# Designing a minibinder against an archaeal thioredoxin

The target was an archaeal thioredoxin, or possibly one domain of it: MELKFFESPTCPDCPAAKKNVKEILAKFKLLEKLKFFDISTDDGRIESLNCMVMGSPTLVVDEEVITKDILLDAKKLENELKGRIN

The starting minibinder was: NNPPYYSEFTAHLEQLLKLFEGASPKRQKKYFKMLKKERKENHDLSPKERKFLEEVIRIMEEKLSQ

In silico complex, binder last:
């Protein structure tokens, strides 16, 4: 299972989304599998585009993209991740 | 080192064009579909960002129709 979080230093929603993702993945004991990519860097930008991701915050679970509106709602995010882990 | 008026979005579009040119036809179509969805759904783009997005979509459409 691959877990990739795409973020940027200038992204206003990234701190809240990152907090939600880290807290929920910790509940599922998956936090250690979470990788971070800074899309303002060349390497992070390329990785995001390889995953079909145009912006931040974005979480990719294997090949499925989870966008900002879910990431900012901790309840929706937990339900989304619970369904994919089981 | 992006200029202040160059957003991360325009940097993404520039990099995407490079990846698009080297991609298979199937992957080119996926990138094109992704940008059309972005045009429809992203309401936070500045006028300059939207103008560049439209230009990139036009370039992709032209290449895919060949």
């Amino acid at each position: 299972m691959e877990l990739k979080f795409f973020e940027s230093p200038t992204c206003p929603d990234c701190p809240a989304a990152k907090k939600n993702v880290k807290e929920i993945l910790a509940k599922f004991k998956l936090l250690e599998k979470l990788k971070f990519f800074d899309i303002s860097t060349d390497d992070g930008r390329i990785e995001s585009l390889n995953c079909m991701v145009m912006g931040s915050p974005t979480l990719v679970v294997d090949e499925e993209v989870i966008t900002k509106d879910i990431l900012l709602d901790a309840k929706k995010l937990e339900n989304e991740l619970k369904g994919r882990i089981n | 080192n992006n200029p202040p008026y160059y957003s991360e979005f325009t940097a993404h579009l520039e990099q995407l064009l490079k990846l698009f040119e080297g991609a298979s036809p199937k992957r080119q179509k996926k990138y094109f579909k992704m940008l059309k969805k972005e045009r429809k759904e992203n309401h936070d783009l500045s006028p300059k960002e939207r103008k560049f997005l439209e230009e990139v979509i036009r370039i992709m459409e032209e290449k895919l129709s060949q």

All structures and binding outcomes described here were computed, not measured.

## Helix 1 and the target surface around R45

The first design carried H12Y and scored far below the starting binder. H12, in the binder's first helix, had rested against target residues I39, R45, L49 and M54 and made a hydrogen bond to S48. Tyrosine kept all of these except I39, but binder E8 lost its hydrogen bond to target S8, and binder A11 came away from target R45. The larger ring probably could not fit without disturbing its neighbours.

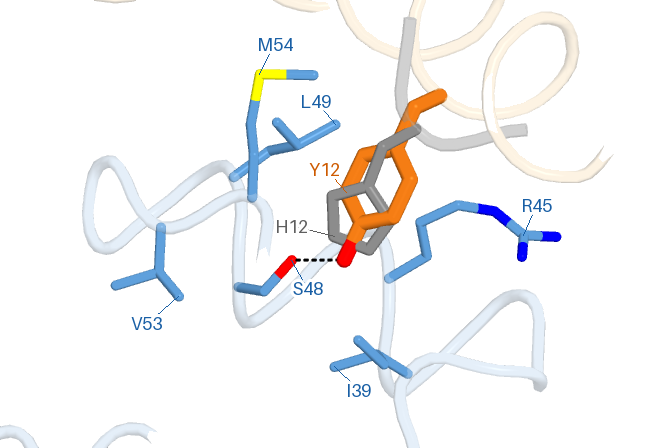
H12Y among target I39, R45, S48, L49 and M54, with the old side chain in gray, the new one in orange and target residues in blue. Dashes in these pictures mark polar contacts in a single prediction; the text goes by what most predictions agree on, which may be fewer bonds.

A11G, one position earlier, was predicted to weaken binding. The alanine methyl group had lain against target R45, which glycine hardly reached. Glycine also tends to destabilize helices, so the cost may have come from both lost contact and a looser backbone.

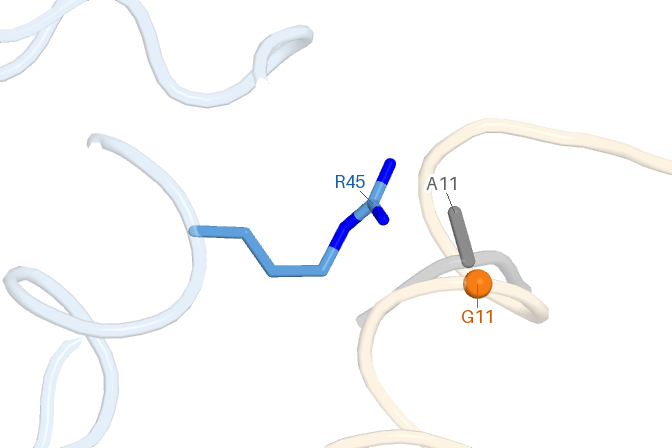
A11G beside target R45.

With H12S, predicted binding was essentially unchanged. Serine retained only the contact with target R45, while binder Y31 gained one with target L49. Either that gain compensated, or histidine's other contacts, including the hydrogen bond to target S48, had contributed little overall. The starting binder remained the best design so far.

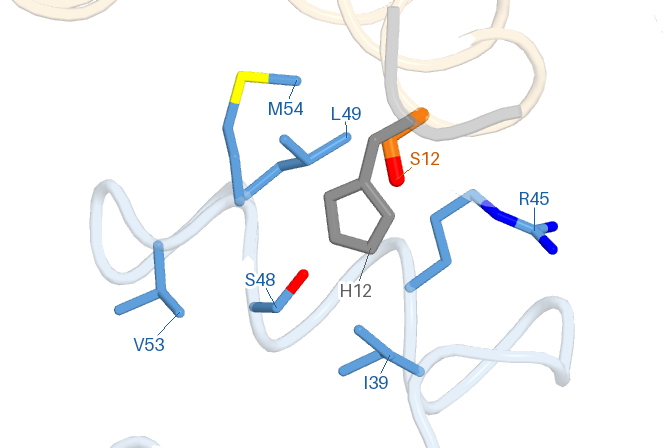
H12S with target I39, R45, S48, L49 and M54.

## Helix 2 and the loop beyond it

M34F, in the binder's second helix, was expected to reduce affinity. Phenylalanine touched target M52 and M54, as methionine had. However, binder Y31 lost its hydrogen bond to the backbone of target L49, and binder L35 lost contact with target M54. A rigid ring may have held the surfaces apart where a flexible chain had let them meet.

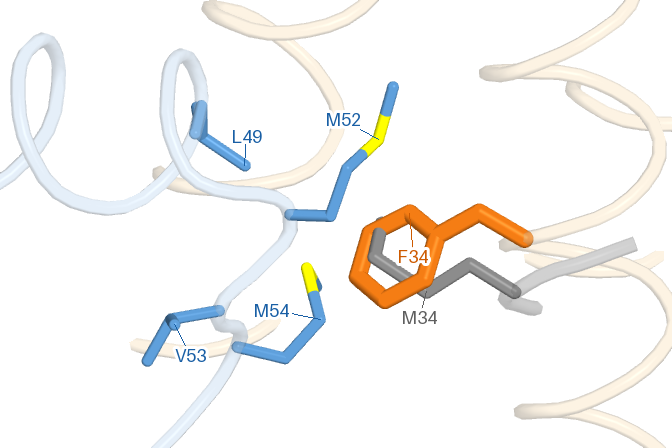
M34F facing target L49, M52, V53 and M54.

The K30L design scored about level with the starting binder and was not kept. Both side chains at this helix 2 position lay against target M52. This suggested that the contact relied on the hydrocarbon part of lysine and had little need of its charge.

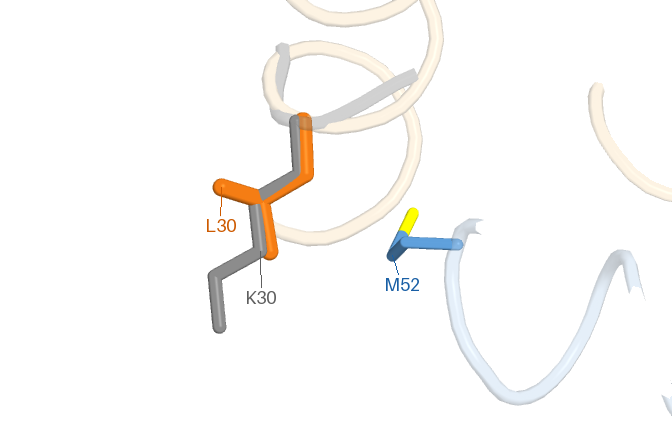
K30L next to target M52.

D44L, in a binder loop, also made no appreciable difference to predicted binding. Aspartate had formed a salt bridge with target K68, whereas leucine found no lasting partner. Charged groups pair at the cost of their interactions with water, which may explain why this bridge was dispensable. D44 stayed in place.

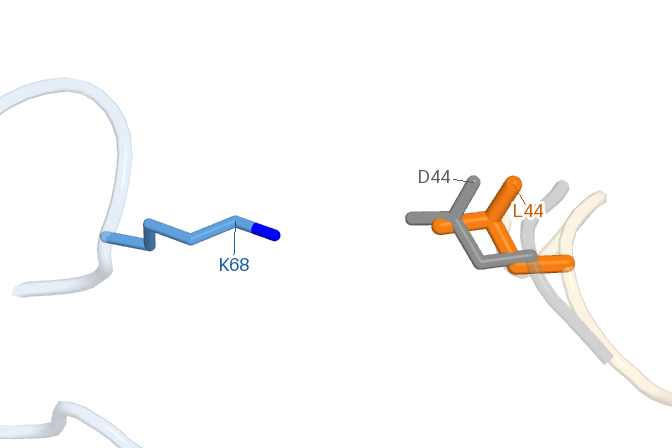
D44L and target K68.

M34Y was predicted to bind far worse than the starting design. Methionine had nestled against target M52 and M54, but the tyrosine variant could not be placed reliably on the target, so its contacts were unknown. Together with M34F, it suggested that this position tolerated aromatic rings poorly, perhaps especially one that brought a hydroxyl to a nonpolar surface.

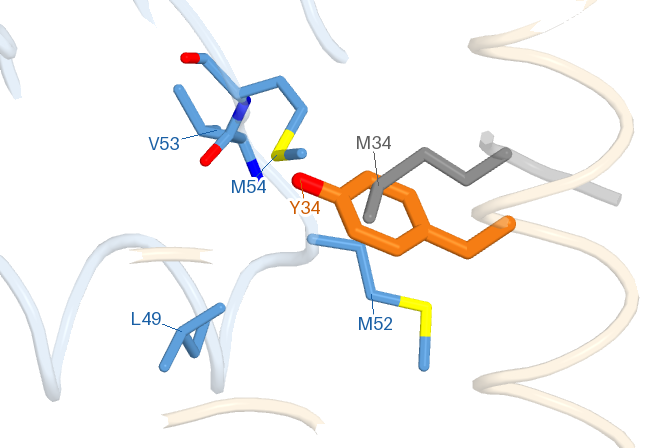
M34Y with target L49, M52, V53 and M54.

Y31N greatly reduced predicted binding. Binder Y31 had done two jobs, leaning on target M52 and hydrogen bonding to the backbone of target L49. No dependable bound arrangement emerged with asparagine. It too can form hydrogen bonds, but it probably lacked the reach and broad ring surface needed here.

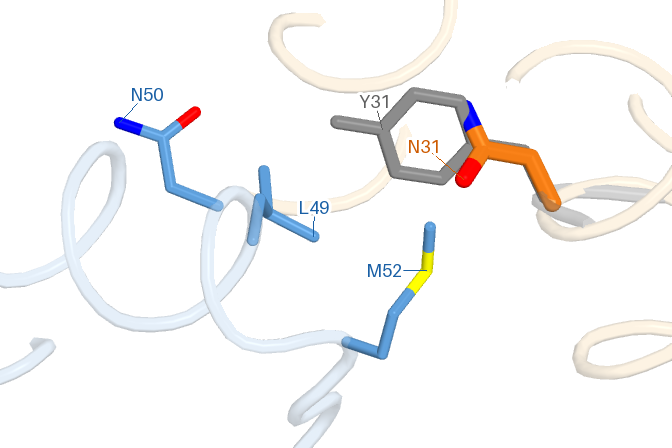
Y31N laid onto the earlier design's pose, near target L49, N50 and M52.

The design with R27N scored far below the starting binder. From helix 2, arginine had reached the backbone of target N50 with a hydrogen bond while lying against target M52. Asparagine made no persistent contact with the target, presumably because it was too short to span the gap.

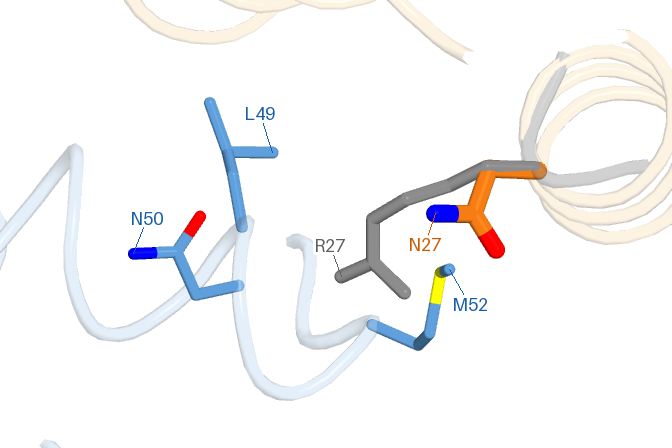
R27N opposite target L49, N50 and M52.

Y31H was expected to reduce affinity sharply. Histidine preserved the contact with target M52 but not the hydrogen bond to the backbone of target L49. An aromatic ring alone was therefore insufficient. Both changes at binder position 31 pointed to the value of tyrosine's length and terminal hydroxyl.

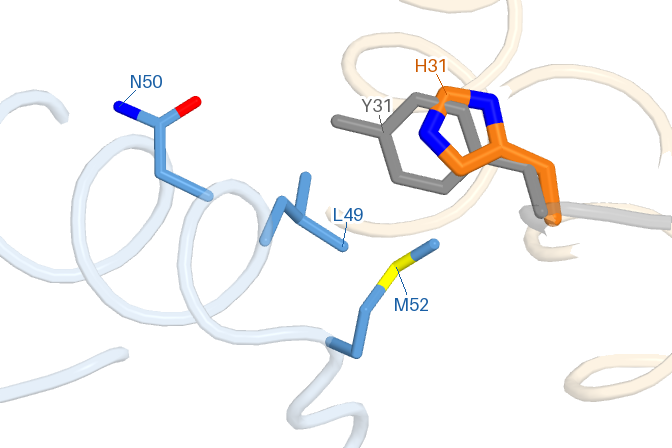
Y31H beside target L49, N50 and M52.

## The helices against target M54 and M52

H12M improved predicted binding and gave a new best design so far. Methionine touched target I39, R45, L49 and M54, as histidine had, although the hydrogen bond to target S48 disappeared and binder Q15 lost contact with target R45. These target side chains offer much nonpolar surface, including the stem of the arginine. A flexible hydrophobic residue plausibly matched it better than polar histidine, small serine or bulky tyrosine. H12M was carried forward.

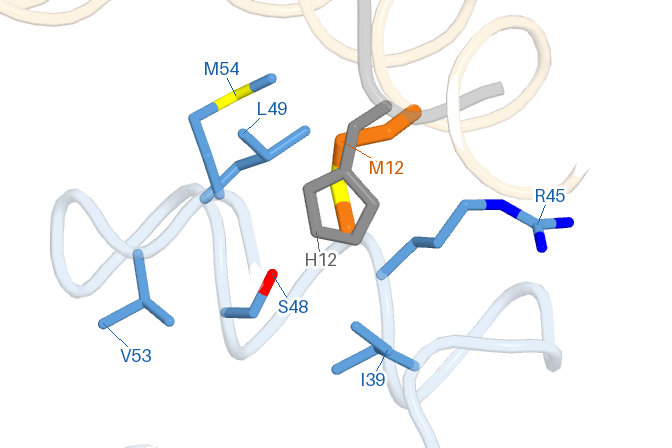
H12M among target I39, R45, S48, L49 and M54.

Added to that design, K30V was predicted to weaken binding, and it was dropped. Valine still touched target M52, while binder E8 lost contact with target S40. The local contacts did not explain the result. Valine is shorter than lysine or leucine and branches next to the backbone, which may have suited this helical position less well.

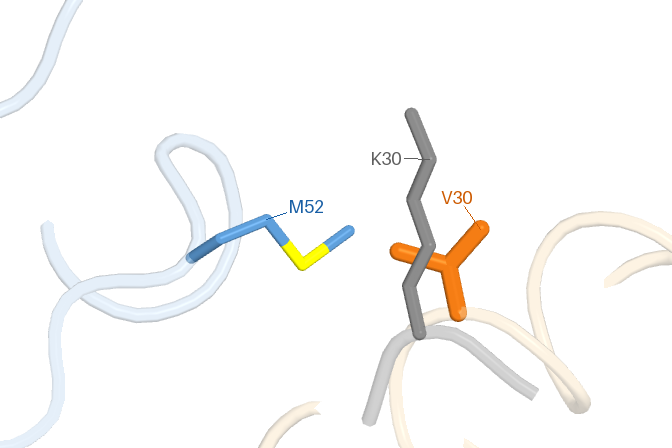
K30V next to target M52.

## The N-terminal loop and helix 2

E8N, in the binder's N-terminal loop, was expected to enhance affinity, and it joined H12M in the best design so far. Glutamate had hydrogen bonded to target S8 and touched target I39 and S40. Asparagine had no stable target contact, and the binder shifted position. Binder N2 and the backbone of P3 gained hydrogen bonds to target K68, and binder P4 settled against target G55. Meanwhile, binder F9, A11 and M12 lost their contacts with target M54, R45 and I39, respectively. The benefit thus seemed indirect: releasing the glutamate's contacts may have let the loop find a better fit.

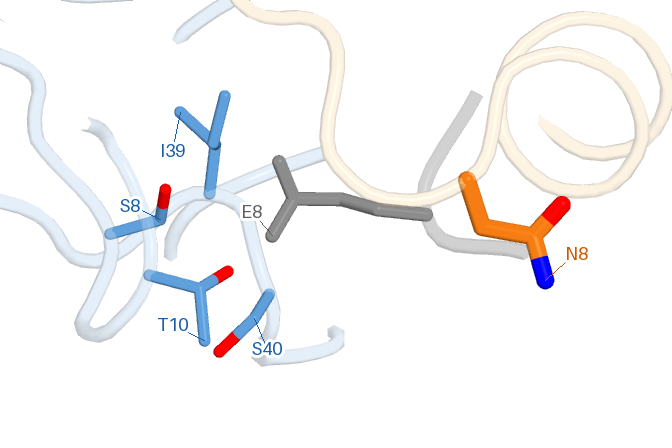
E8N with target S8, T10, I39 and S40.

Y6D scored below this new best design. Binder Y6 had covered target M54 and G55, and its backbone had hydrogen bonded to target R45. Aspartate held none of these contacts, the binder moved, and the links from binder N2, P3 and P4 to target K68 and G55 vanished. A short, charged side chain was probably a poor substitute for a ring on this largely nonpolar patch.

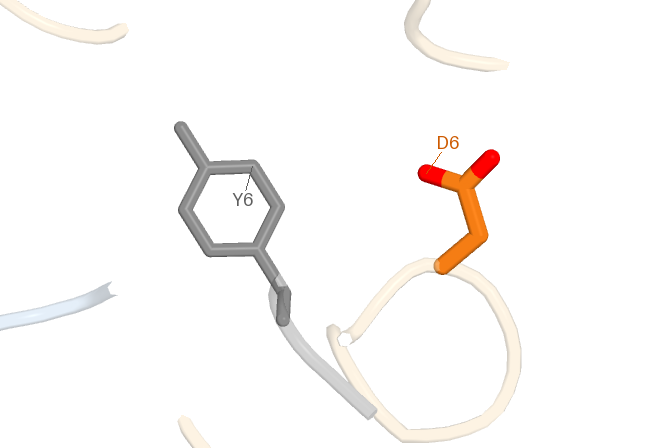
Y6D, with the old binder laid onto the new pose and no target residue near enough to be drawn.

Predicted binding was about the same with K30R, which was not retained. Arginine maintained lysine's contact with target M52. Binder Q15, which was touching target R45 again in the best design so far, lost that contact at no evident cost. Lysine, leucine and arginine all seemed to offer enough hydrocarbon reach at position 30.

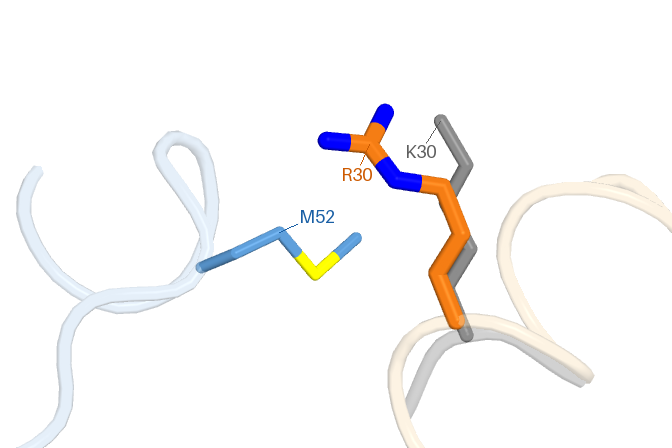
K30R beside target M52.

The Y5W design was predicted to bind far worse than the best design so far. Binder Y5 had fitted against target T10, C11 and P12, with a hydrogen bond to T10, and its backbone had hydrogen bonded to target S56. Tryptophan kept no steady hold on the target, and binder N2, P3 and P4 lost their contacts with target K68 and G55. The larger ring system, which lacks a hydroxyl, probably could not occupy the same site and so dislodged the neighbouring loop residues.

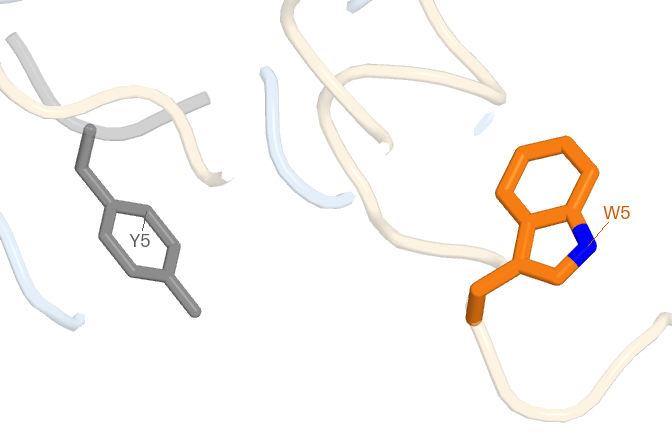
Y5W, with the old binder superimposed on the new pose and no target residue within drawing distance.

E38F, in helix 2, strongly reduced predicted binding. Both glutamate and phenylalanine touched target M54, yet binder N2, P3 and P4 again came away from target K68 and G55. The contact at position 38 did not itself explain this. Since binder Y6 also rested on target M54, the added ring may have crowded the loop.

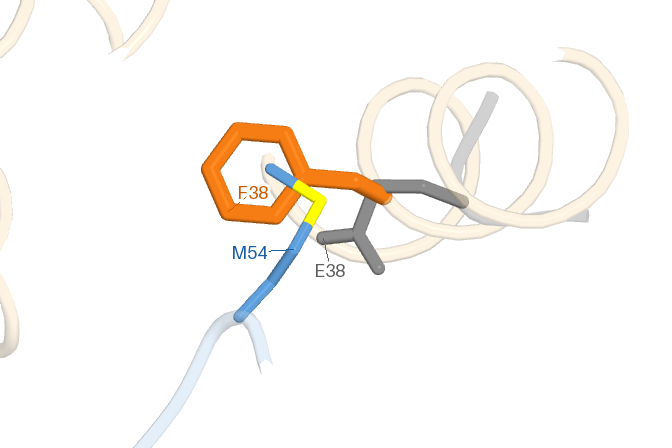
E38F against target M54.

## The interface as a whole

The best design overall combined E8N and H12M. It was predicted to bind better than the starting minibinder, and its interface was modelled with confidence.

Its sequence was: NNPPYYSNFTAMLEQLLKLFEGASPKRQKKYFKMLKKERKENHDLSPKERKFLEEVIRIMEEKLSQ

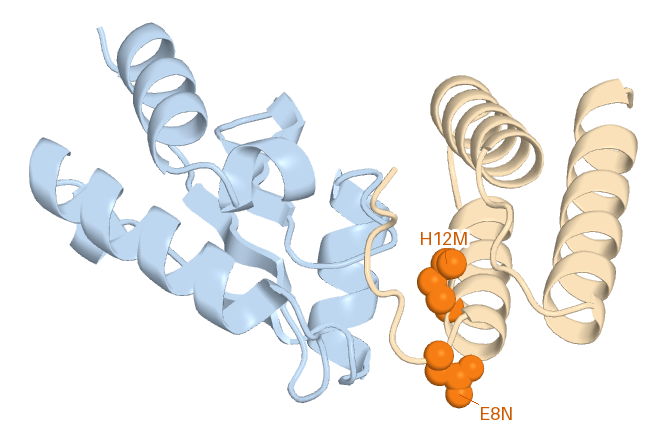
The final complex, with the target in pale blue, the binder in pale orange and the side chains that differ from the start as orange spheres.

The predictions favored a binder that covered target L49, M52 and M54 with adaptable nonpolar side chains. Methionine was the best residue tried at binder positions 12 and 34. Binder Q15, L16 and L19 also lay against target L49, though they were never varied. Beside this patch, the predictions favored long side chains able to hydrogen bond to the target backbone: arginine at binder position 27 for target N50, and tyrosine at 31 for target L49.

In the binder's N-terminal loop, they favored tyrosine at position 5, against target T10 to P12, and at position 6, against target M54 and G55. Asparagine was preferred to glutamate at position 8, apparently because it let the start of the chain engage target G55 and K68. Binder position 30 accepted lysine, leucine or arginine, and the salt bridge from position 44 was dispensable in the starting design.

The changes to avoid, by these predictions, were larger aromatic side chains at binder positions 5, 12, 34 and 38, shorter polar or charged ones at 6, 27 and 31, glycine at 11 and valine at 30. Added bulk near target M54 was especially unfavorable, because a new ring could keep its own contact there while contacts elsewhere in the interface were lost.